# A nanobody against a Clostridium NUDIX domain-containing protein

The surface covered by this nanobody, on a NUDIX domain-containing protein from Clostridium, took in two strands joined by a short turn, neighbouring strands bearing charged side chains, and a hydrophobic loop running into a helix. All structures and binding outcomes here were computed by a structure prediction model, and none was measured experimentally.

Target sequence: MAKRRSKEVRVLSKLRARAIIPYEECILLIHRIREEQGAKLDYYVFPGGGVEDGENEEQCVIREVYEELGIDIKVCREIYRLRNNGEVEIFFLAEYIGGEIGTGNGAEFLCKDNGVYIPTIVPINKLKDIPLIDVVRDTLVSDLYRYKRFDCIKKREL

Starting nanobody: QVQLQESGGGLVQPGGSLRLSCAASGFTFSNVYFGWFRQAPGKEREFVAASFSNSRPKNYADSVKGRFTISTDNAKNTVYLQMNSLNSGDTAVYYCAATSLEEVSRGSRSLFAYWGQGTQVTVSS

Predicted starting complex, target first:
């Protein structure tokens, strides 16, 4: 059992923030390629990361998007909130307002300790064809079908 | 709570076969990525095979390619490792490991978030 001392302490939440960034008929994602001892995984994530000391969730996602994509965004509003194992992940609808998208054509990528980050522009009609966190992807596709526009999507807990 | 439980290990003669099973519980399997690893005494843990539960790209270590086959049964939440043509170099504790798109999207440093307890395979004449 988690060892520990006091038993009724809930596992402390770790807070993460992600951006859903429309770009024409596409969205901006990060293509991840990771390898551990020969096991290789190729998947996509929404840009974002963990909230650090001294910042709030919106500041986090602005910082992370700049680090990962090289762009400035305006955070519009939270549209999804995902809870898992005491962690909370907030998905903000965000507007691309400036900067040059990372590689500009998908050819450049960042290398970090835990693998490769490749800025990628993905057509909305191809989202079902890629390995992307499916609860968020499928909800987004369904909401776009229902509400027709990103700015009309209603906030959901997932 | 996610749990992985291996079974099917044992003693086998060189040239023989074993089938390992790993029963998984506690998470959604639509996006699960499974791996098999092994560790012989005094050695570092090494990769054996990996696969998504819902797709066909499978990856094998060179030392087992053509002899071992990873497979899944999503209805039973189970991943298998069929091991044929076993030799003494295959003696190890075999571990099942898993992750998901949810876990890797959180950016954990280790690719595999969940590990089983291991099952011993011994190849001995």
């Amino acid at each position: 059992m988690a060892k520990r001392r006091s038993k009724e302490v809930r596992v402390l939440s770790k807070l993460r923030a992600r951006a859903i960034i429309p770009y024409e008929e596409c969205i901006l994602l990060i293509h991840r390629i990771r390898e551990e001892q020969g096991a290789k995984l190729d998947y996509y994530v929404f840009p974002g990361g963990g909230v650090e000391d001294g910042e709030n969730e919106e500041q986090c996602v602005i910082r992370e998007v700049y680090e990962e994509l090289g762009i400035d965004i305006k955070v519009c509003r939270e549209i999804y909130r995902l809870r898992n194992n005491g962690e909370v992940e907030i998905f903000f609808l965000a507007e691309y307002i400036g900067g040059e998208i990372g590689t500009g054509n998908g050819a450049e990528f960042l290398c970090k300790d835990n693998g490769v980050y490749i800025p990628t522009i993905v057509p909305i009609n191809k989202l079902k064809d890629i390995p992307l966190i499916d609860v968020v992807r499928d909800t987004l596709v369904s909401d776009l079908y229902r509400y027709k526009r990103f700015d009309c999507i209603k906030k959901r807990e997932l | 709570q996610v749990q992985l439980q291996e079974s099917g290990g044992g003693l086998v003669q060189p040239g023989g076969s074993l089938r390992l099973s790993c029963a998984a519980s506690g998470f959604t399997f639509s996006n699960v990525y499974f791996g098999w690893f092994r560790q012989a005494p005094g050695k570092e843990r090494e990769f054996v095979a990996a696969s998504f539960s819902n797709s066909r790209p499978k990856n094998y270590a060179d030392s087992v390619k053509g002899r071992f086959t990873i497979s899944t049964d999503n209805a039973k939440n189970t991943v298998y490792l069929q091991m044929n043509s076993l030799n003494s170099g295959d003696t190890a504790v075999y571990y099942c490991a898993a992750t998901s798109l949810e876990e890797v999207s959180r950016g954990s440093r280790s690719l595999f978030a969940y590990w089983g307890q291991g099952t011993q395979v011994t190849v001995s004449s």

Numbering is sequential along each chain and follows no antibody scheme. At the start, CDR3 made most of the contacts: its Leu101 lay against target Tyr43 and Pro131 to Ile133, its Arg106 paired with target Glu87, and its Leu111 rested on target Arg34, Glu36, Ala39 and Leu41. CDR1 reached target Asp134, while framework residues Phe37 and Phe47 covered the target's turn, Gln37 to Ala39. Each candidate was made from the parent sequence, meaning the best design up to that point.

## Glu102Met and Val104Ala

With Glu102Met and Val104Ala in CDR3, the candidate was about as good a predicted binder as the parent sequence, which was retained. Methionine kept the glutamate's contact with target Ile133 and also reached Leu82 and Asn84. The smaller alanine left target Leu41, but held Tyr43 and added a backbone hydrogen bond to Arg34. Gains and losses may have cancelled.

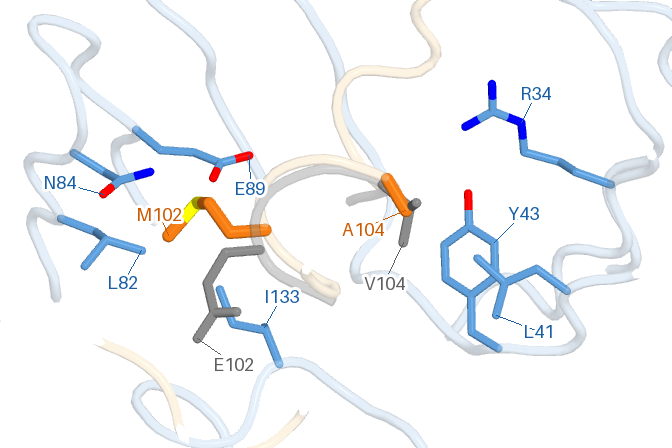
Glu102Met and Val104Ala near target Leu41, Tyr43, Leu82, Asn84 and Ile133, with old side chains gray, new ones orange and target residues blue. Here and below, any dashes link polar atoms that lie close in one sampled model; the text follows the consensus of the predictions, so the two can differ.

## Leu111Met and Phe112Asp

The CDR3 replacements Leu111Met and Phe112Asp gave a poorer predicted binder. Methionine still touched target Glu36 and Leu41, but lacked the leucine's contacts with Arg34 and Ala39 and its backbone bond to Glu36. Aspartate found no lasting partner where phenylalanine had covered target Ala39, and the nanobody shifted. Reduced nonpolar contact was a plausible cause.

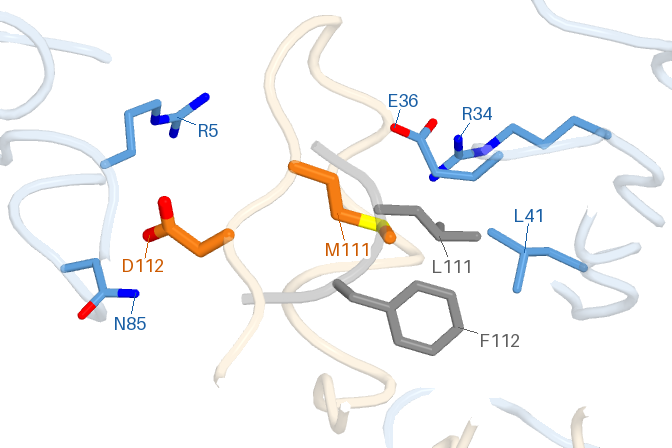
Leu111Met and Phe112Asp near target Arg34, Glu36 and Leu41, with the old binder laid onto the new pose.

## Tyr33Glu and Arg109Thr

Combining Tyr33Glu in CDR1 with Arg109Thr in CDR3 made a poorer predicted binder. The tyrosine had leaned on target Leu41 and hydrogen-bonded to the Lys40 backbone, and glutamate did neither. Threonine preserved the backbone bond to target Arg34, so the missing ring was the likelier cause.

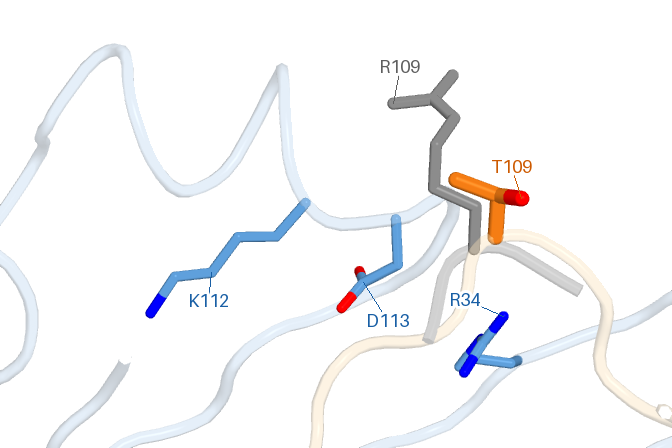
Arg109Thr with target Arg34, Lys112 and Asp113.

## Arg106Glu

On its own, Arg106Glu in CDR3 produced a far poorer predicted binder. Reversing the charge removed the salt bridge to target Glu87 and the backbone bond to Arg16. Glutamate formed a salt bridge with target Arg16 instead, but the nanobody moved, separating its Phe52 from target Leu41 and its Leu101 from target Tyr43. The new ion pair apparently could not compensate.

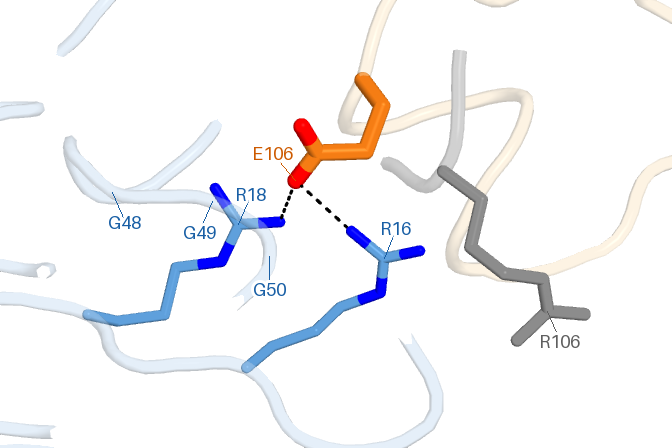
Arg106Glu near target Arg16 and Arg18, with the old binder superposed on the new pose.

## Phe112Arg

Phe112Arg in CDR3 left the candidate neither a better nor a poorer predicted binder, and was not kept. The ring's contact with target Ala39 gave way to a salt bridge with Glu87. Elsewhere, binder Glu102 gained a hydrogen bond to target Asn84, while some packing on target Leu41 and Tyr43 disappeared, suggesting an even trade.

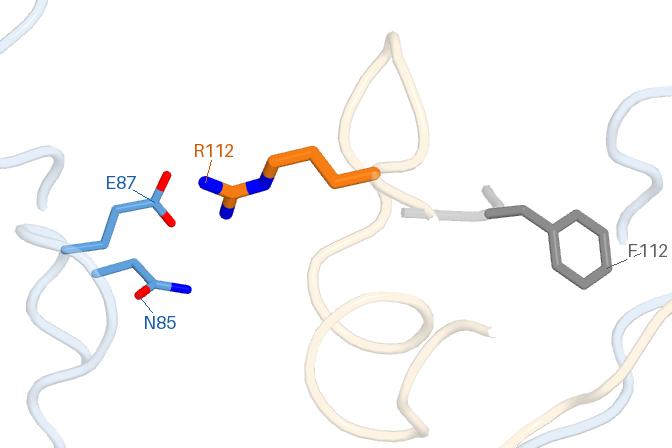
Phe112Arg beside target Asn85 and Glu87, with the old binder laid onto the new pose.

## Ser30Thr and Leu101Tyr

A poorer predicted binder came from Ser30Thr in CDR1 together with Leu101Tyr in CDR3. Threonine lost the serine's hydrogen bond to target Asp134. Tyrosine left the leucine's site on target Tyr43, Pro131, Leu132 and Ile133 and bonded to Glu89, in an altered pose that put binder Glu102 near the like charge of target Glu87. The larger, more polar ring may not have fitted the hydrophobic patch.

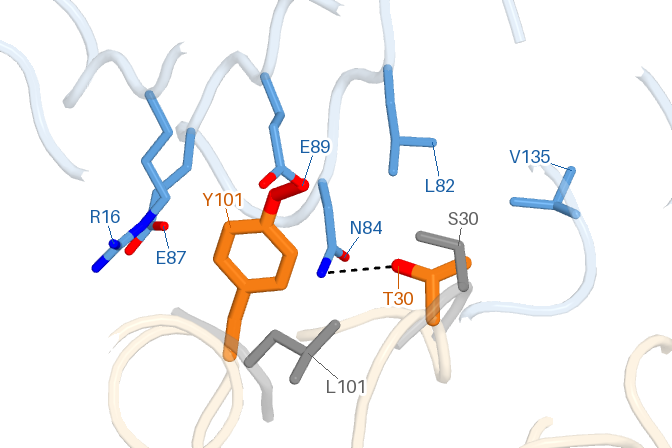
Ser30Thr and Leu101Tyr near target Asn84, Glu87 and Glu89, with the old binder overlaid on the new pose.

## Arg106Glu and Ser110Glu

The candidate carrying Arg106Glu and Ser110Glu in CDR3 was a poorer predicted binder. The nanobody moved, and its residue 106 left target Arg16 and Glu87 to sit near Glu64, with a backbone bond to Tyr117. Binder Glu110 lay close to target Glu36, which serine had only grazed. Both new carboxylates thus faced acidic neighbours, probably a repulsive arrangement.

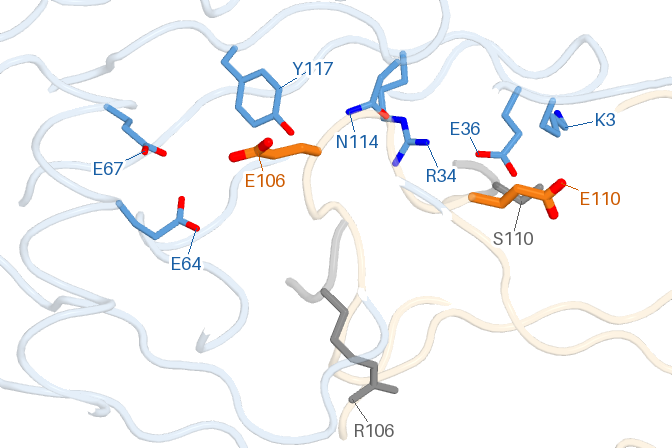
Arg106Glu and Ser110Glu near target Glu36, Glu64 and Tyr117, with the old binder laid onto the new pose.

## Tyr33Asp

Tyr33Asp in CDR1 made the nanobody a far poorer predicted binder. It could no longer be placed reliably on the target, so no new contacts could be read. A short, charged side chain was presumably ill suited to replace a ring lying against target Leu41.

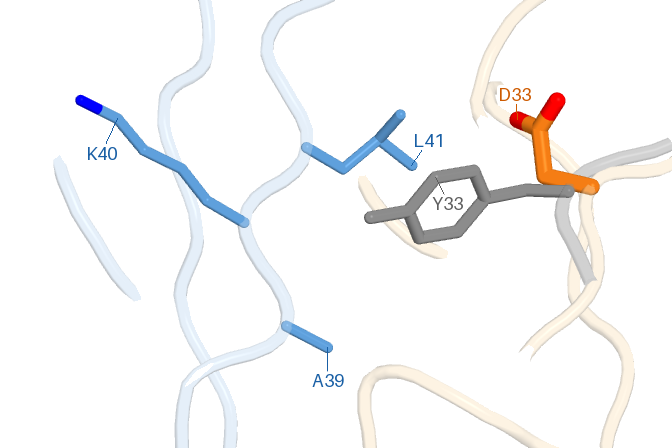
Tyr33Asp near target Ala39, Lys40 and Leu41, with the variant laid onto the earlier design's pose.

## Asn31Ser and Thr99Val

Asn31Ser in CDR1 and Thr99Val in CDR3 yielded a better predicted binder, which became the parent sequence. Asparagine had simply rested against target Asp134, whereas serine hydrogen-bonded to it through both hydroxyl and backbone. Binder residue 99 had no steady target contact before or after. Bonds also formed from binder Arg56 to the target Asp129 backbone and from binder Glu102 to target Asn84, while binder Tyr33 lost its bond to target Lys40. Serine offered the more visible explanation, but neither replacement was tested alone.

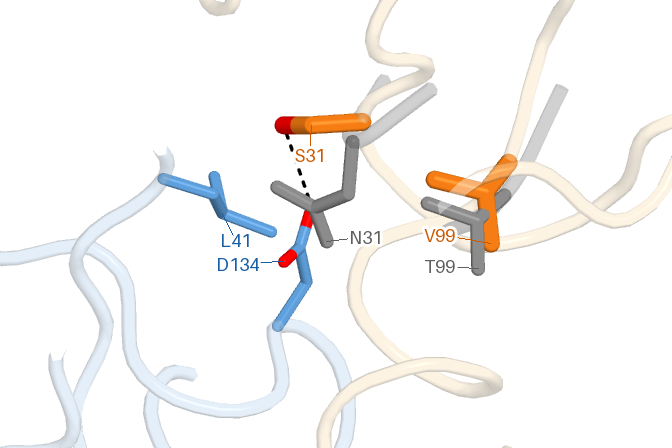
Asn31Ser and Thr99Val with target Leu41 and Asp134.

## Phe29Tyr and Tyr33Phe

With Phe29Tyr and Tyr33Phe in CDR1, the candidate was a better predicted binder, and both were carried forward. Binder Tyr29 settled against target Val135, which phenylalanine had only brushed. Binder Phe33 kept the contact with target Leu41, suggesting that the ring mattered there more than the hydroxyl. Meanwhile, binder Arg56 exchanged its bond to target Asp129 for a salt bridge with Asp42.

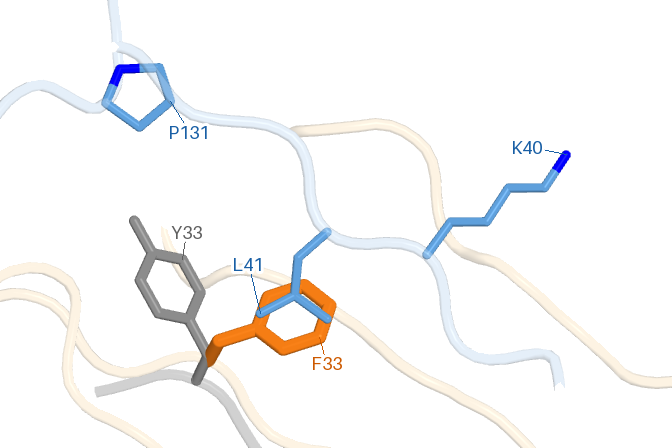
Tyr33Phe with target Lys40, Leu41 and Pro131.

## Leu111Phe and Phe112Trp

Enlarging two CDR3 side chains through Leu111Phe and Phe112Trp gave a poorer predicted binder. Binder Phe111 retained most of the leucine's packing but lost the backbone bond to target Glu36, and tryptophan touched target Gln37 in place of Ala39 and Leu41. Binder Ser108 also lost its bond to target Arg34, and binder Arg56 its salt bridge. The extra bulk may have pushed the loop's backbone off its partners.

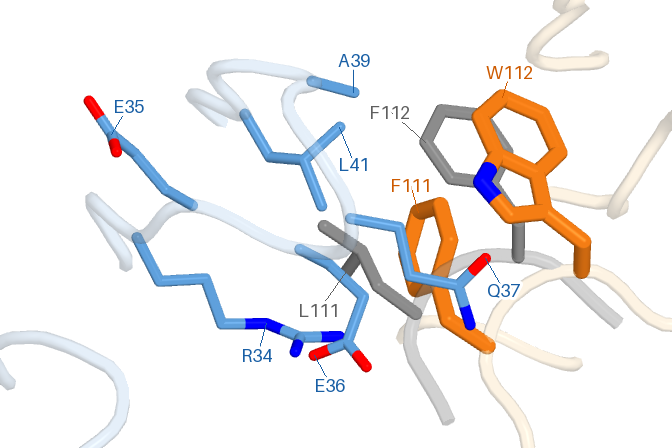
Leu111Phe and Phe112Trp with target Arg34, Glu36, Gln37, Ala39 and Leu41.

## Pro57Gly

Pro57Gly in CDR2 produced a better predicted binder and entered the parent sequence. Proline had made no lasting contact, and glycine scarcely reached target Lys40, so direct contacts did not explain the gain. A more flexible backbone may have let other residues settle: binder Arg56 returned from target Asp42 to Asp129, and binder Asn59 met target Lys40. On target Leu41, binder Val104 gained contact as Phe112 lost it.

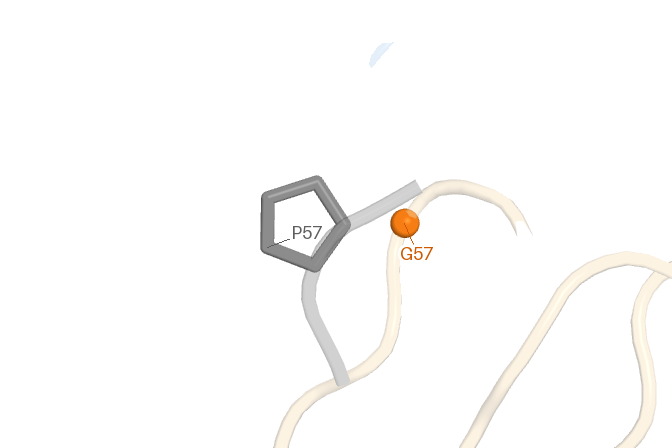
Pro57Gly, with no target residue close enough to be drawn.

## Ser108Arg and Leu111Tyr

Together, Ser108Arg and Leu111Tyr in CDR3 made a poorer predicted binder. Arginine traded the serine's backbone bond to target Arg34 for a salt bridge with Glu87. Tyrosine only skimmed target Glu36 and Gln37, giving up the leucine's hold on Arg34, Glu36 and Leu41. Those losses seemed to outweigh the added ion pair.

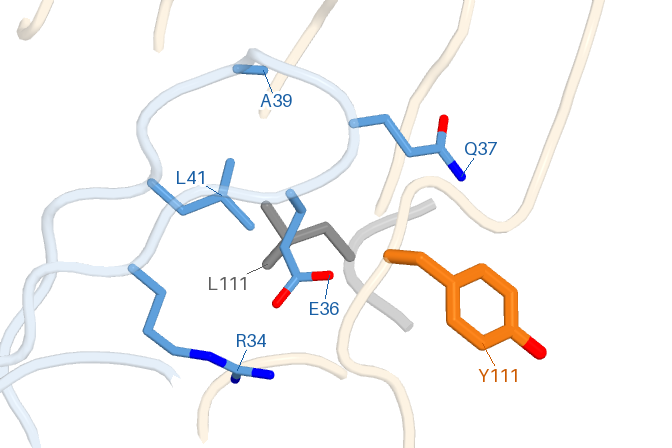
Leu111Tyr with target Arg34, Glu36, Gln37 and Leu41.

## Phe52Leu

Phe52Leu in CDR2 resulted in a comparable predicted binder, leaving the parent sequence unchanged. Leucine stayed on target Pro131 but no longer reached Leu41, which binder Val104 also left. New contacts from binder Phe112 to target Leu41 and from binder Phe33 to target Tyr43 may have made up the difference.

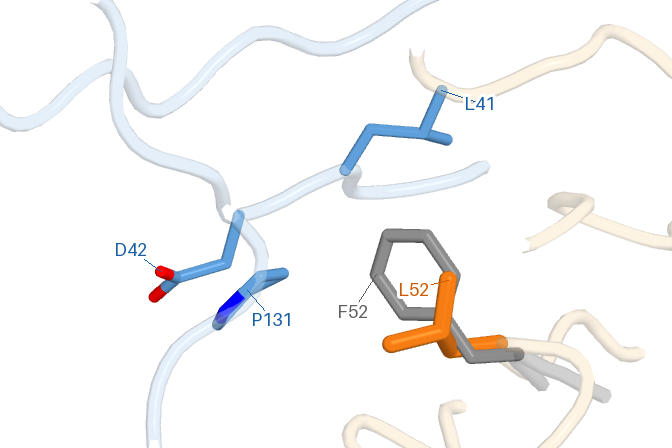
Phe52Leu with target Leu41, Asp42 and Pro131.

## Arg106Gln and Phe112Tyr

The CDR3 pair Arg106Gln and Phe112Tyr led to a poorer predicted binder. Neutral glutamine kept the backbone bond to target Arg16 but not the salt bridge with Glu87. Tyrosine stayed on target Ala39 and added Leu41, though binder Phe52 and Val104 came away from that leucine. The missing charge was a likely cause, in keeping with Arg106Glu.

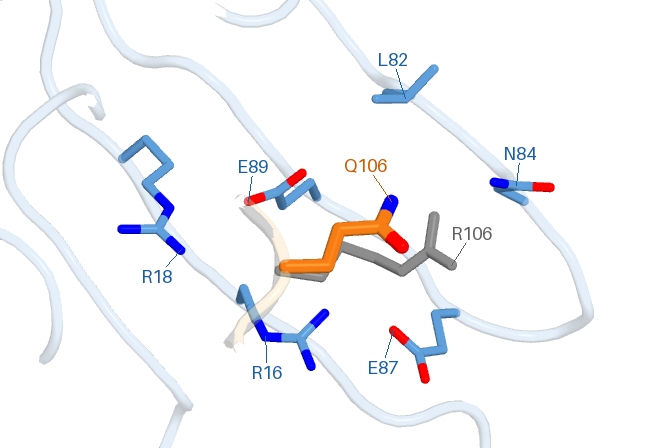
Arg106Gln with target Arg16, Arg18, Glu87 and Glu89.

## The final design and what the target favored

The best design came from the Pro57Gly candidate and also carried Phe29Tyr, Asn31Ser, Tyr33Phe and Thr99Val. It was a far better predicted binder than the starting nanobody, with a confidently modelled interface.

Final sequence: QVQLQESGGGLVQPGGSLRLSCAASGFTYSSVFFGWFRQAPGKEREFVAASFSNSRGKNYADSVKGRFTISTDNAKNTVYLQMNSLNSGDTAVYYCAAVSLEEVSRGSRSLFAYWGQGTQVTVSS

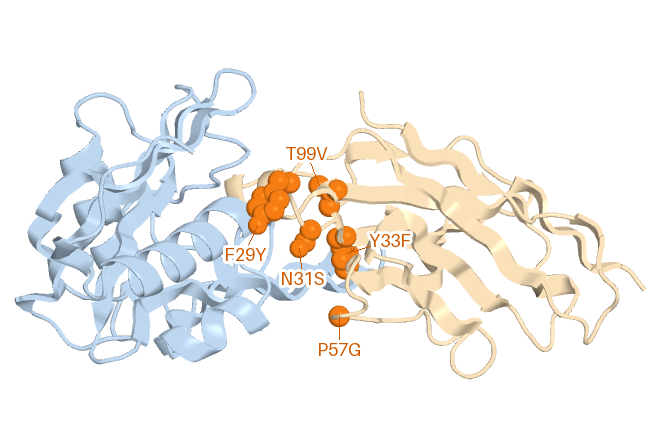
The whole final complex, with the target pale blue, the binder pale orange and side chains that differ from the start as orange spheres.

The predictions favored a CDR3 with leucine at 101 on the target's hydrophobic loop, arginine at 106 opposite target Glu87, and leucine at 111 on target Arg34, Glu36 and Leu41, supported by backbone hydrogen bonds. In CDR1 they favored an aromatic ring at 33 against target Leu41, serine at 31 bonding to target Asp134, and tyrosine at 29, which in the final model lay on target Val135 and bonded to Asp138. Glycine was preferred to proline at binder position 57, while positions 52 and 112 tolerated some change.

They disfavored acidic side chains at binder positions 33 and 106 most clearly. Candidates that neutralized 106, enlarged 101, or put methionine or a ring at 111 were also poorer predicted binders, although each carried a second replacement that may have shared the blame.